Biochemist: How does a binder grip a mostly helical surface where exposed leucine, isoleucine and tyrosine sit among polar side chains? That is the problem posed by archaeal histone A from Candidatus Heimdallarchaeota archaeon LC_3.

The target: MSKKGKKAAPAAAKSSRRRSSRSKGQAFASAKVEKLIREAGAFRVSSGAIKALNDLLGERGLEVARYSVEIARNSGRRTIKETDVTLSASK

The starting 83-residue minibinder: SYRRQLEDDVETLRGLARRNPGRFQEVSQIFLKQIAREATPADRGAVEEALRQMRELIREAGVDDPELKREFDALYREFVLNQ

Modelled complex:
Amino acid sequence: MSKKGKKAAPAAAKSSRRRSSRSKGQAFASAKVEKLIREAGAFRVSSGAIKALNDLLGERGLEVARYSVEIARNSGRRTIKETDVTLSASK
Amino acid sequence: SYRRQLEDDVETLRGLARRNPGRFQEVSQIFLKQIAREATPADRGAVEEALRQMRELIREAGVDDPELKREFDALYREFVLNQ
């Protein structure tokens, strides 16, 4: 019998987490993120670059959004206003 | 406009001062750092109005934070007293 290792069984594939919390890896449509990179002057954009920027934008956006909600709530409002966002972004 | 932004910020600080002095303290530091970074001489009138209102809010909130006081006093001196 040939022991020609046909292939390393990638049984590790069972432990392959997508490497993403659900919300981080899918914060925005990939096409929109790609468009941003192209508008910045990119001629070609890898899928890895799109994912990396998408994760970054999602993480930062959620940070700002969470603090904005806290500012609004603690100032006696239920509606998020521009001031809440700009103060949070300046943190 | 920057004046409208500062007016909205002060109204937010007013709500915080009444409801949550700890959050008021945190957001006040953010607000002052933003002014220090962004305000220009053209903004002096709007900045002065905001700082005078904030002074009253700090008194009313009863905040005793030496770092906040130092940051506030430095900007107050620059924009209100050094005319």
């Amino acid at each position: 019998m040939s022991k020609k290792g046909k292939k390393a069984a990638p049984a590790a594939a069972k432990s392959s987490r997508r490497r993403s919390s659900r919300s981080k890896g899918q914060a925005f449509a990939s096409a929109k993120v790609e468009k941003l990179i192209r508008e910045a002057g990119a001629f070609r954009v890898s899928s890895g670059a799109i994912k990396a920027l998408n994760d970054l934008l999602g993480e930062r956006g959620l940070e700002v959004a969470r603090y904005s909600v806290e500012i609004a709530r603690n100032s006696g409002r239920r509606t998020i206003k521009e001031t809440d966002v700009t103060l949070s972004a300046s943190k | 406009s920057y004046r409208r932004q500062l007016e909205d910020d002060v109204e937010t600080l007013r709500g915080l001062a009444r409801r949550n002095p700890g959050r008021f303290q945190e957001v006040s530091q953010i607000f002052l750092k933003q002014i220090a970074r962004e305000a220009t001489p053209a903004d002096r009138g709007a900045v002065e109005e905001a700082l005078r209102q904030m002074r009253e809010l700090i008194r009313e909130a009863g905040v005793d934070d030496p770092e906040l006081k130092r940051e506030f006093d430095a900007l107050y001196r620059e924009f209100v007293l050094n005319q």

Structural biologist: The binder's first helix meets target Asn74 through Arg77, Thr83 and Leu87, while its second spans Tyr67, Ile71, Leu87 and Ser90. All structures and binding outcomes here are computed, not measured.

Biochemist: The first mutant pairs Asp8Glu with Val27Leu. Binder Asp8, in helix 1, grazes target Thr83; Val27, in helix 2, rests on Ile71 and Leu87. Is it a weaker or stronger partner?

Structural biologist: Weaker, by prediction. No reliable pose emerges, so contacts cannot say why.

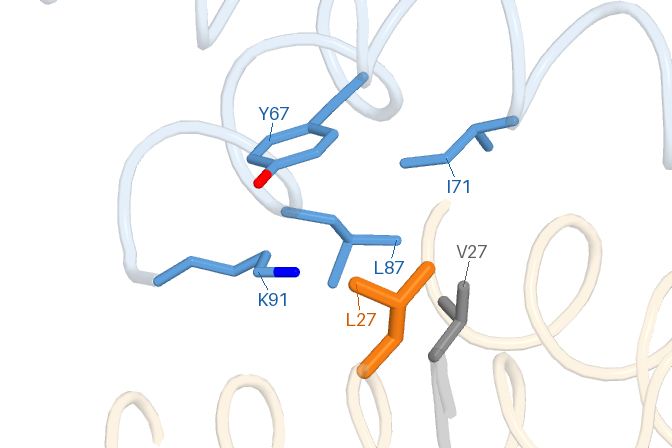
Val27Leu, old side chain gray and new orange, with target Tyr67, Ile71 and Leu87 in blue. In every panel, a dashed line is a polar contact in that particular model; the discussion ignores those that don't recur across predictions.

Biochemist: Should Asp9Leu with Val27Met leave binding intact? Besides the valine, this replaces a helix 1 aspartate that hydrogen-bonds to target Thr83 and touches Leu87.

Structural biologist: Expect a change for the worse, with uncertain docking. Leucine cannot make that hydrogen bond, but either mutation could be responsible.

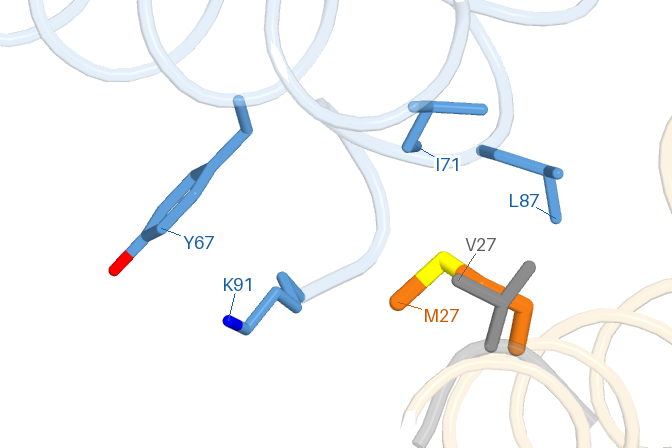
Val27Met beside target Tyr67, Ile71 and Leu87.

Biochemist: In helix 1, Gly15 skims target Asn74 and Ser75, and Leu16 lies against both. Is Gly15Arg with Leu16Met an upgrade?

Structural biologist: No, a predicted downgrade. Longer, flexible side chains may fit poorly here, though there is no trustworthy pose to check.

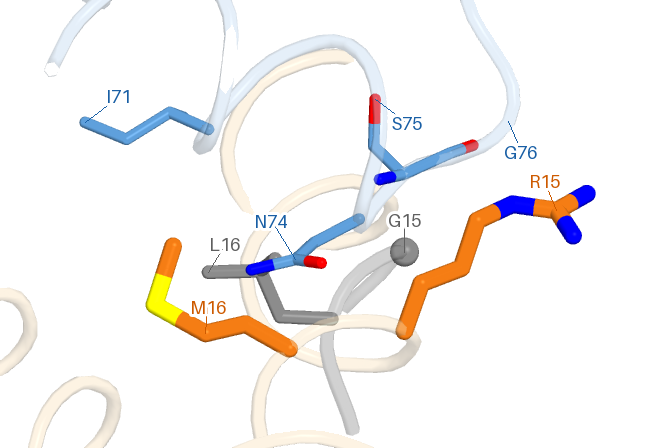
Gly15Arg and Leu16Met near target Asn74 and Ser75.

Biochemist: What is the expected effect of Asp9Glu with Leu16Tyr, changing the residues that meet target Thr83 and Asn74, respectively?

Structural biologist: Diminished binding is expected, and placement is doubtful. Both replacements are larger, so crowding is possible.

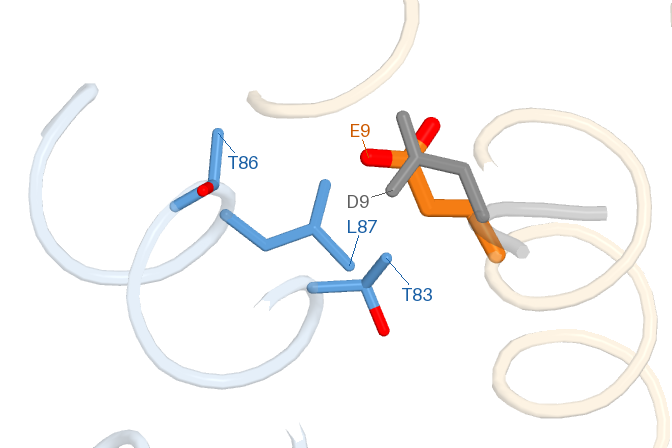
Asp9Glu beside target Thr83, Thr86 and Leu87.

Biochemist: Binder Arg19, ending helix 1, lies along target Asn74, Ser75 and Gly76. Does Arg19Met, with nearby Gly15Val, disrupt association?

Structural biologist: Yes, modelled association suffers. Without a credible complex, the cause stays open.

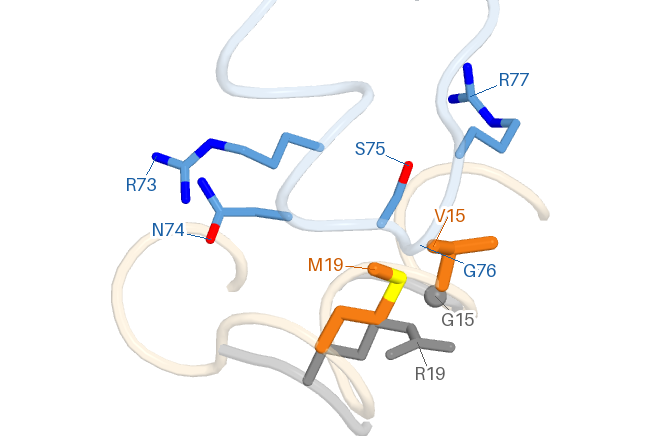
Arg19Met and Gly15Val, overlaid on the earlier pose, near target Asn74, Ser75 and Gly76.

Biochemist: Leu16Ser and Arg19Gln replace two residues covering target Asn74 and Ser75. Does this mutant hold on as well?

Structural biologist: No, it is predicted to hold less well, with no clear pose. Small, polar serine may give up useful cover, though the glutamine could also matter.

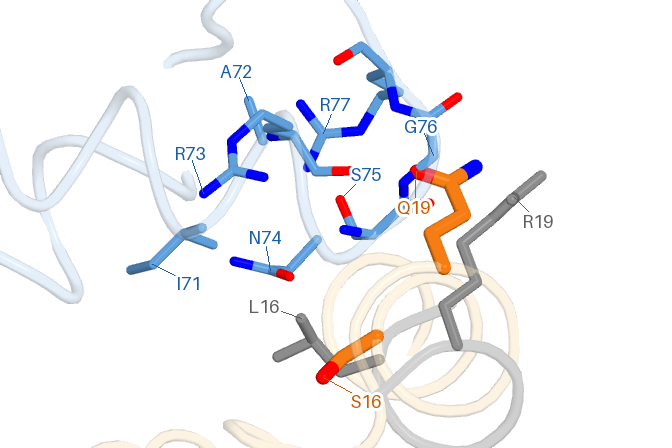
Leu16Ser and Arg19Gln, overlaid on the earlier pose, near target Ile71, Asn74 and Ser75.

Biochemist: Gly15Asp adds charge beside target Asn74, while Val27Leu enlarges the residue on Ile71 and Leu87. Weaker or stronger?

Structural biologist: Weaker in the prediction, and not reliably placed. Every mutant enlarging Val27 fares worse, suggesting limited room, but each carries a second mutation.

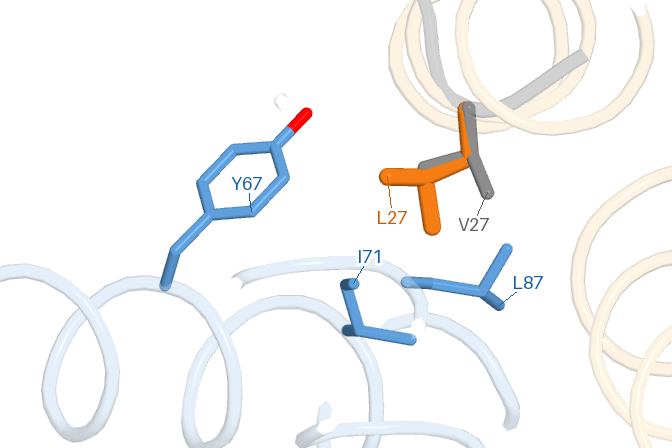
Val27Leu, overlaid on the earlier pose, with target Tyr67, Ile71 and Leu87.

Biochemist: In helix 1, Asp9 and Thr12 hydrogen-bond to target Thr83 and Arg77, respectively, and both touch Leu87. Should Asp9Trp with Thr12Tyr change binding?

Structural biologist: Yes, computed binding worsens. The geometry is unresolved, but two large rings could plausibly displace those short polar links.

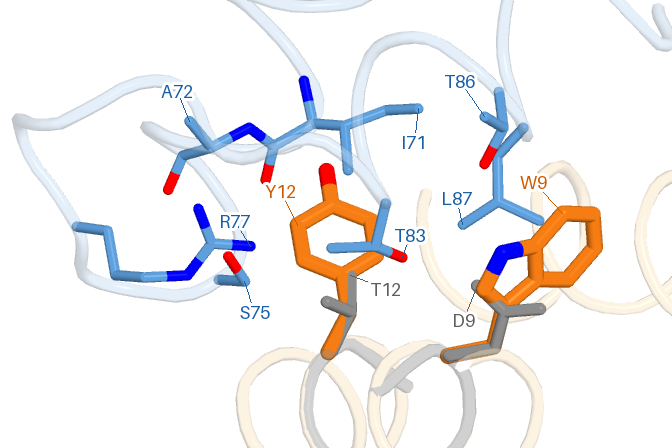
Asp9Trp and Thr12Tyr, overlaid on the earlier pose, with target Arg77, Thr83 and Leu87.

Biochemist: Binder Asp8 only brushes target Thr83, as Gln34 in helix 2 does Leu87 and Ser90. Is Asp8Ser with Gln34Glu an upgrade?

Structural biologist: No, a modelled downgrade with no dependable pose. Such faint original contacts do not explain it.

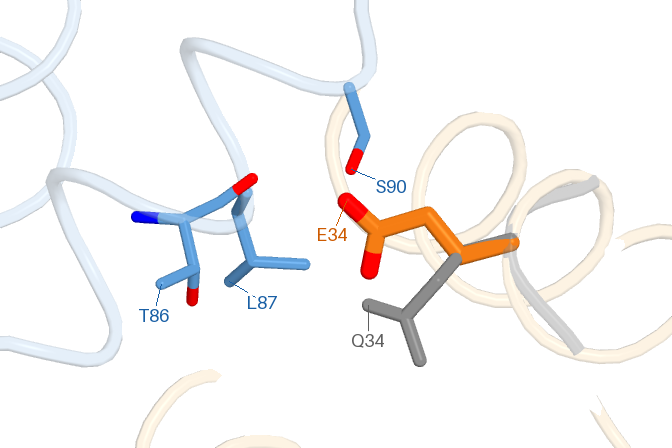
Gln34Glu, overlaid on the earlier pose, with target Thr86, Leu87 and Ser90.

Biochemist: What should I expect from Thr12Ile with Gln34Arg, replacing the partner of target Arg77 and the glutamine near Ser90?

Structural biologist: Expect reduced binding and an uncertain arrangement. Isoleucine lacks threonine's hydroxyl, which may cost the Arg77 bond, although that mutation is not isolated.

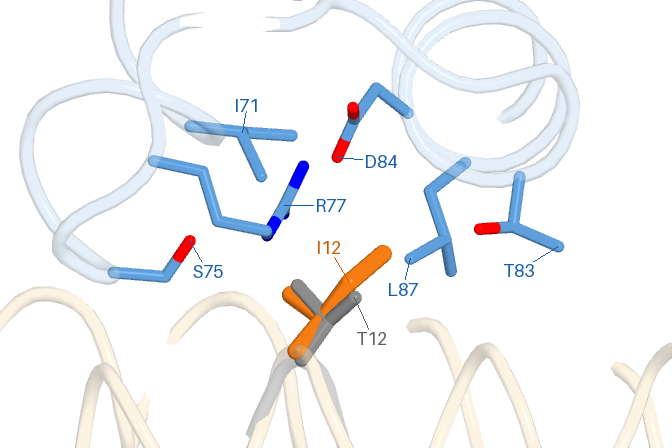
Thr12Ile among target Ser75, Arg77 and Leu87.

Biochemist: The starting design is still the running best, with Leu16 against target Asn74 and Ser75. Does Leu16Ile alone disrupt association?

Structural biologist: No, predicted association improves, making this the running best. Ile16 touches the same pair, while binder Arg19 and Asn20 stop packing against Asn74, and Val27 leaves Ile71. Those contacts do not explain the gain; branching nearer the backbone may simply fit better.

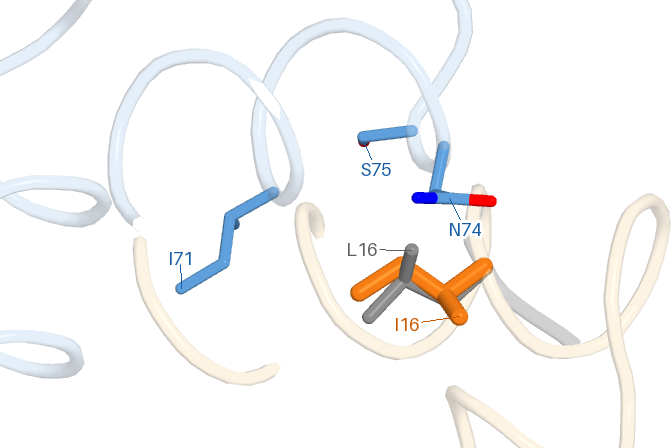
Leu16Ile beside target Ile71, Asn74 and Ser75.

Biochemist: On that background, Asp9Tyr replaces the aspartate bonded to target Thr83 and touching Leu87. Does it hold on as well?

Structural biologist: About as well, by prediction, so it is not kept. Tyr9 leans on Thr83 and Leu87 and hydrogen-bonds to target Thr86, but binder Phe31 loses Leu87. Gains and losses may cancel.

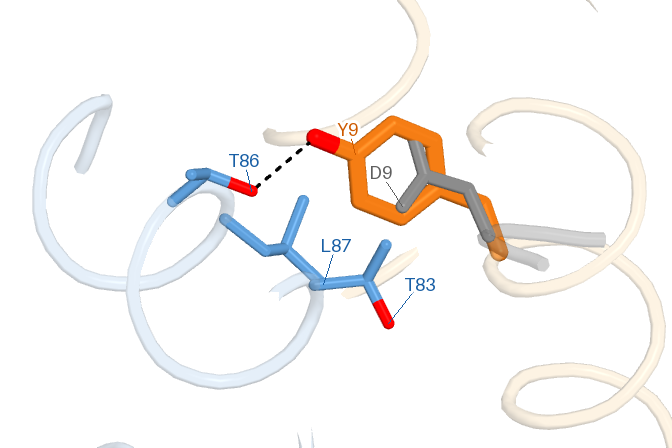
Asp9Tyr with target Thr83, Thr86 and Leu87.

Biochemist: Arg23 in helix 2 starts out salt-bridged to target Glu70, but in the running best rests against Asn74. Is Arg23Ser weaker or stronger?

Structural biologist: Apparently neither in the model, so the running best stands. Ser23 touches and hydrogen-bonds to Asn74, which suggests the positive charge is dispensable.

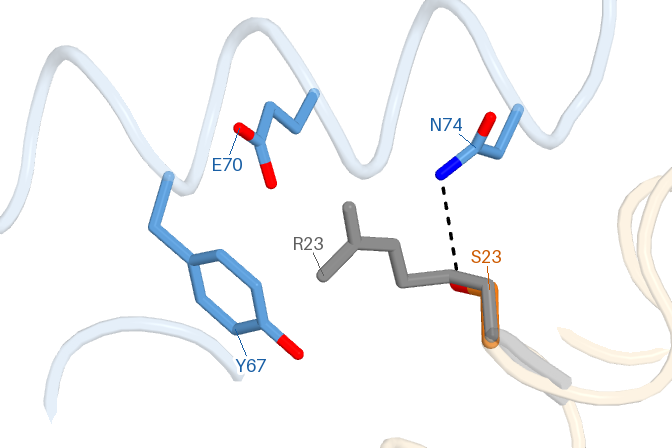
Arg23Ser with target Tyr67, Glu70 and Asn74.

Biochemist: Binder Ile16 covers target Asn74 and Ser75; Ile30 in helix 2 meets Tyr67, Leu87, Ser90 and Lys91. Should Ile16Arg with Ile30Lys leave binding intact?

Structural biologist: No, predicted binding becomes far worse, with no convincing pose. Burying charges where hydrocarbon sat is probably costly, and target Lys91 might repel the new lysine.

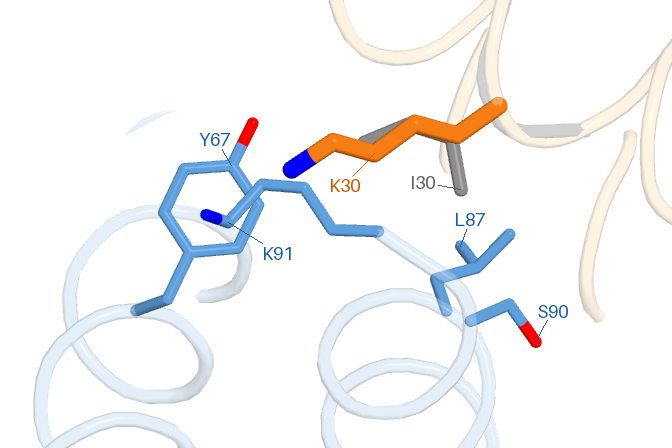
Ile30Lys, overlaid on the earlier pose, with target Tyr67, Leu87, Ser90 and Lys91.

Biochemist: Binder Arg19 now touches target Ser75 and Gly76, bonding to the Ser75 backbone, while Arg23 rests on Asn74. Is Arg19Asn with Arg23Phe an upgrade?

Structural biologist: Yes, a large predicted upgrade, and both carry forward. Phe23 nestles among target Tyr67, Glu70, Ile71 and Asn74, and Asn19 hydrogen-bonds to the Asn74 backbone. Binder Asp8 gains a salt bridge to target Lys81, while Asp9 loses its Thr83 bond and Ile30 leaves Ser90. The ring plausibly shields exposed nonpolar surface, but the credit belongs to the pair.

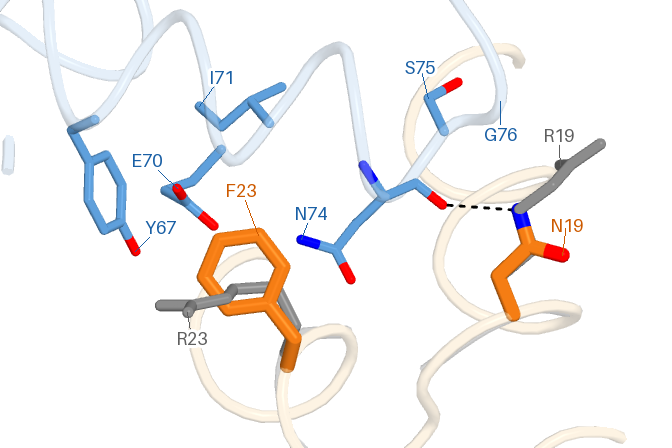
Arg19Asn and Arg23Phe with target Tyr67, Glu70, Ile71 and Asn74.

Biochemist: In helix 2, Gly22 has no lasting target contact, and Gln34 now hydrogen-bonds to target Ser90. Does Gly22Ala with Gln34Lys disrupt association?

Structural biologist: No, computed association improves, and both are kept. Lys34 lies against Ser90, while Ala22 still lacks a consistent partner. Binder Asp9 regains its Thr83 bond, Ile30 trades target Leu87 for Ser90, and the Asp8 salt bridge goes. Alanine may steady the helix, or lysine may fit better; their effects are not separated.

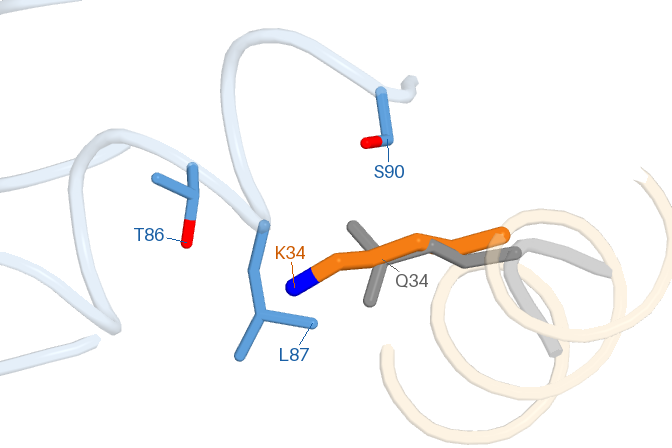
Gln34Lys beside target Thr86, Leu87 and Ser90.

Biochemist: Which design is best overall?

Structural biologist: The one carrying Leu16Ile, Arg19Asn, Gly22Ala, Arg23Phe and Gln34Lys. It is predicted to bind far better than the start, with a confidently modelled interface.

Its sequence: SYRRQLEDDVETLRGIARNNPAFFQEVSQIFLKKIAREATPADRGAVEEALRQMRELIREAGVDDPELKREFDALYREFVLNQ

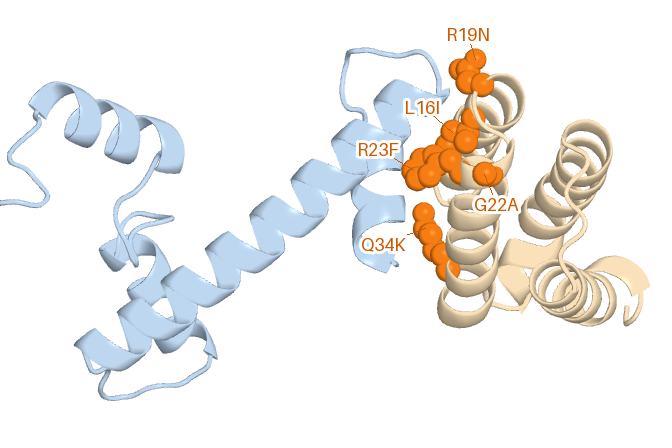
The final complex, target pale blue and binder pale orange, with side chains that differ from the start as orange spheres.

Biochemist: So what does this target want from a binder?

Structural biologist: The predictions favor nonpolar packing bordered by hydrogen bonds. On helix 2, that means an aromatic ring at binder position 23 against target Tyr67 and Ile71, hydrophobic Ile30 against Tyr67, Ser90 and Lys91, and Phe31 on Leu87. At the edge, binder Lys34 touches target Ser90, and Arg37 bonds to that serine's backbone.

Along helix 1 and the following loop, they favor branched Ile16 over target Asn74 and Ser75, surrounded by short polar residues: binder Asp9 bonding to Thr83, Thr12 to Arg77, and Asn19 and Asn20 to Asn74. Position 9 also tolerates tyrosine.

They most strongly disfavor positive charges at binder positions 16 and 30 together. Enlarging Val27 or replacing Thr12 with something bulkier also looks unfavorable, though those warnings rest entirely on double mutants.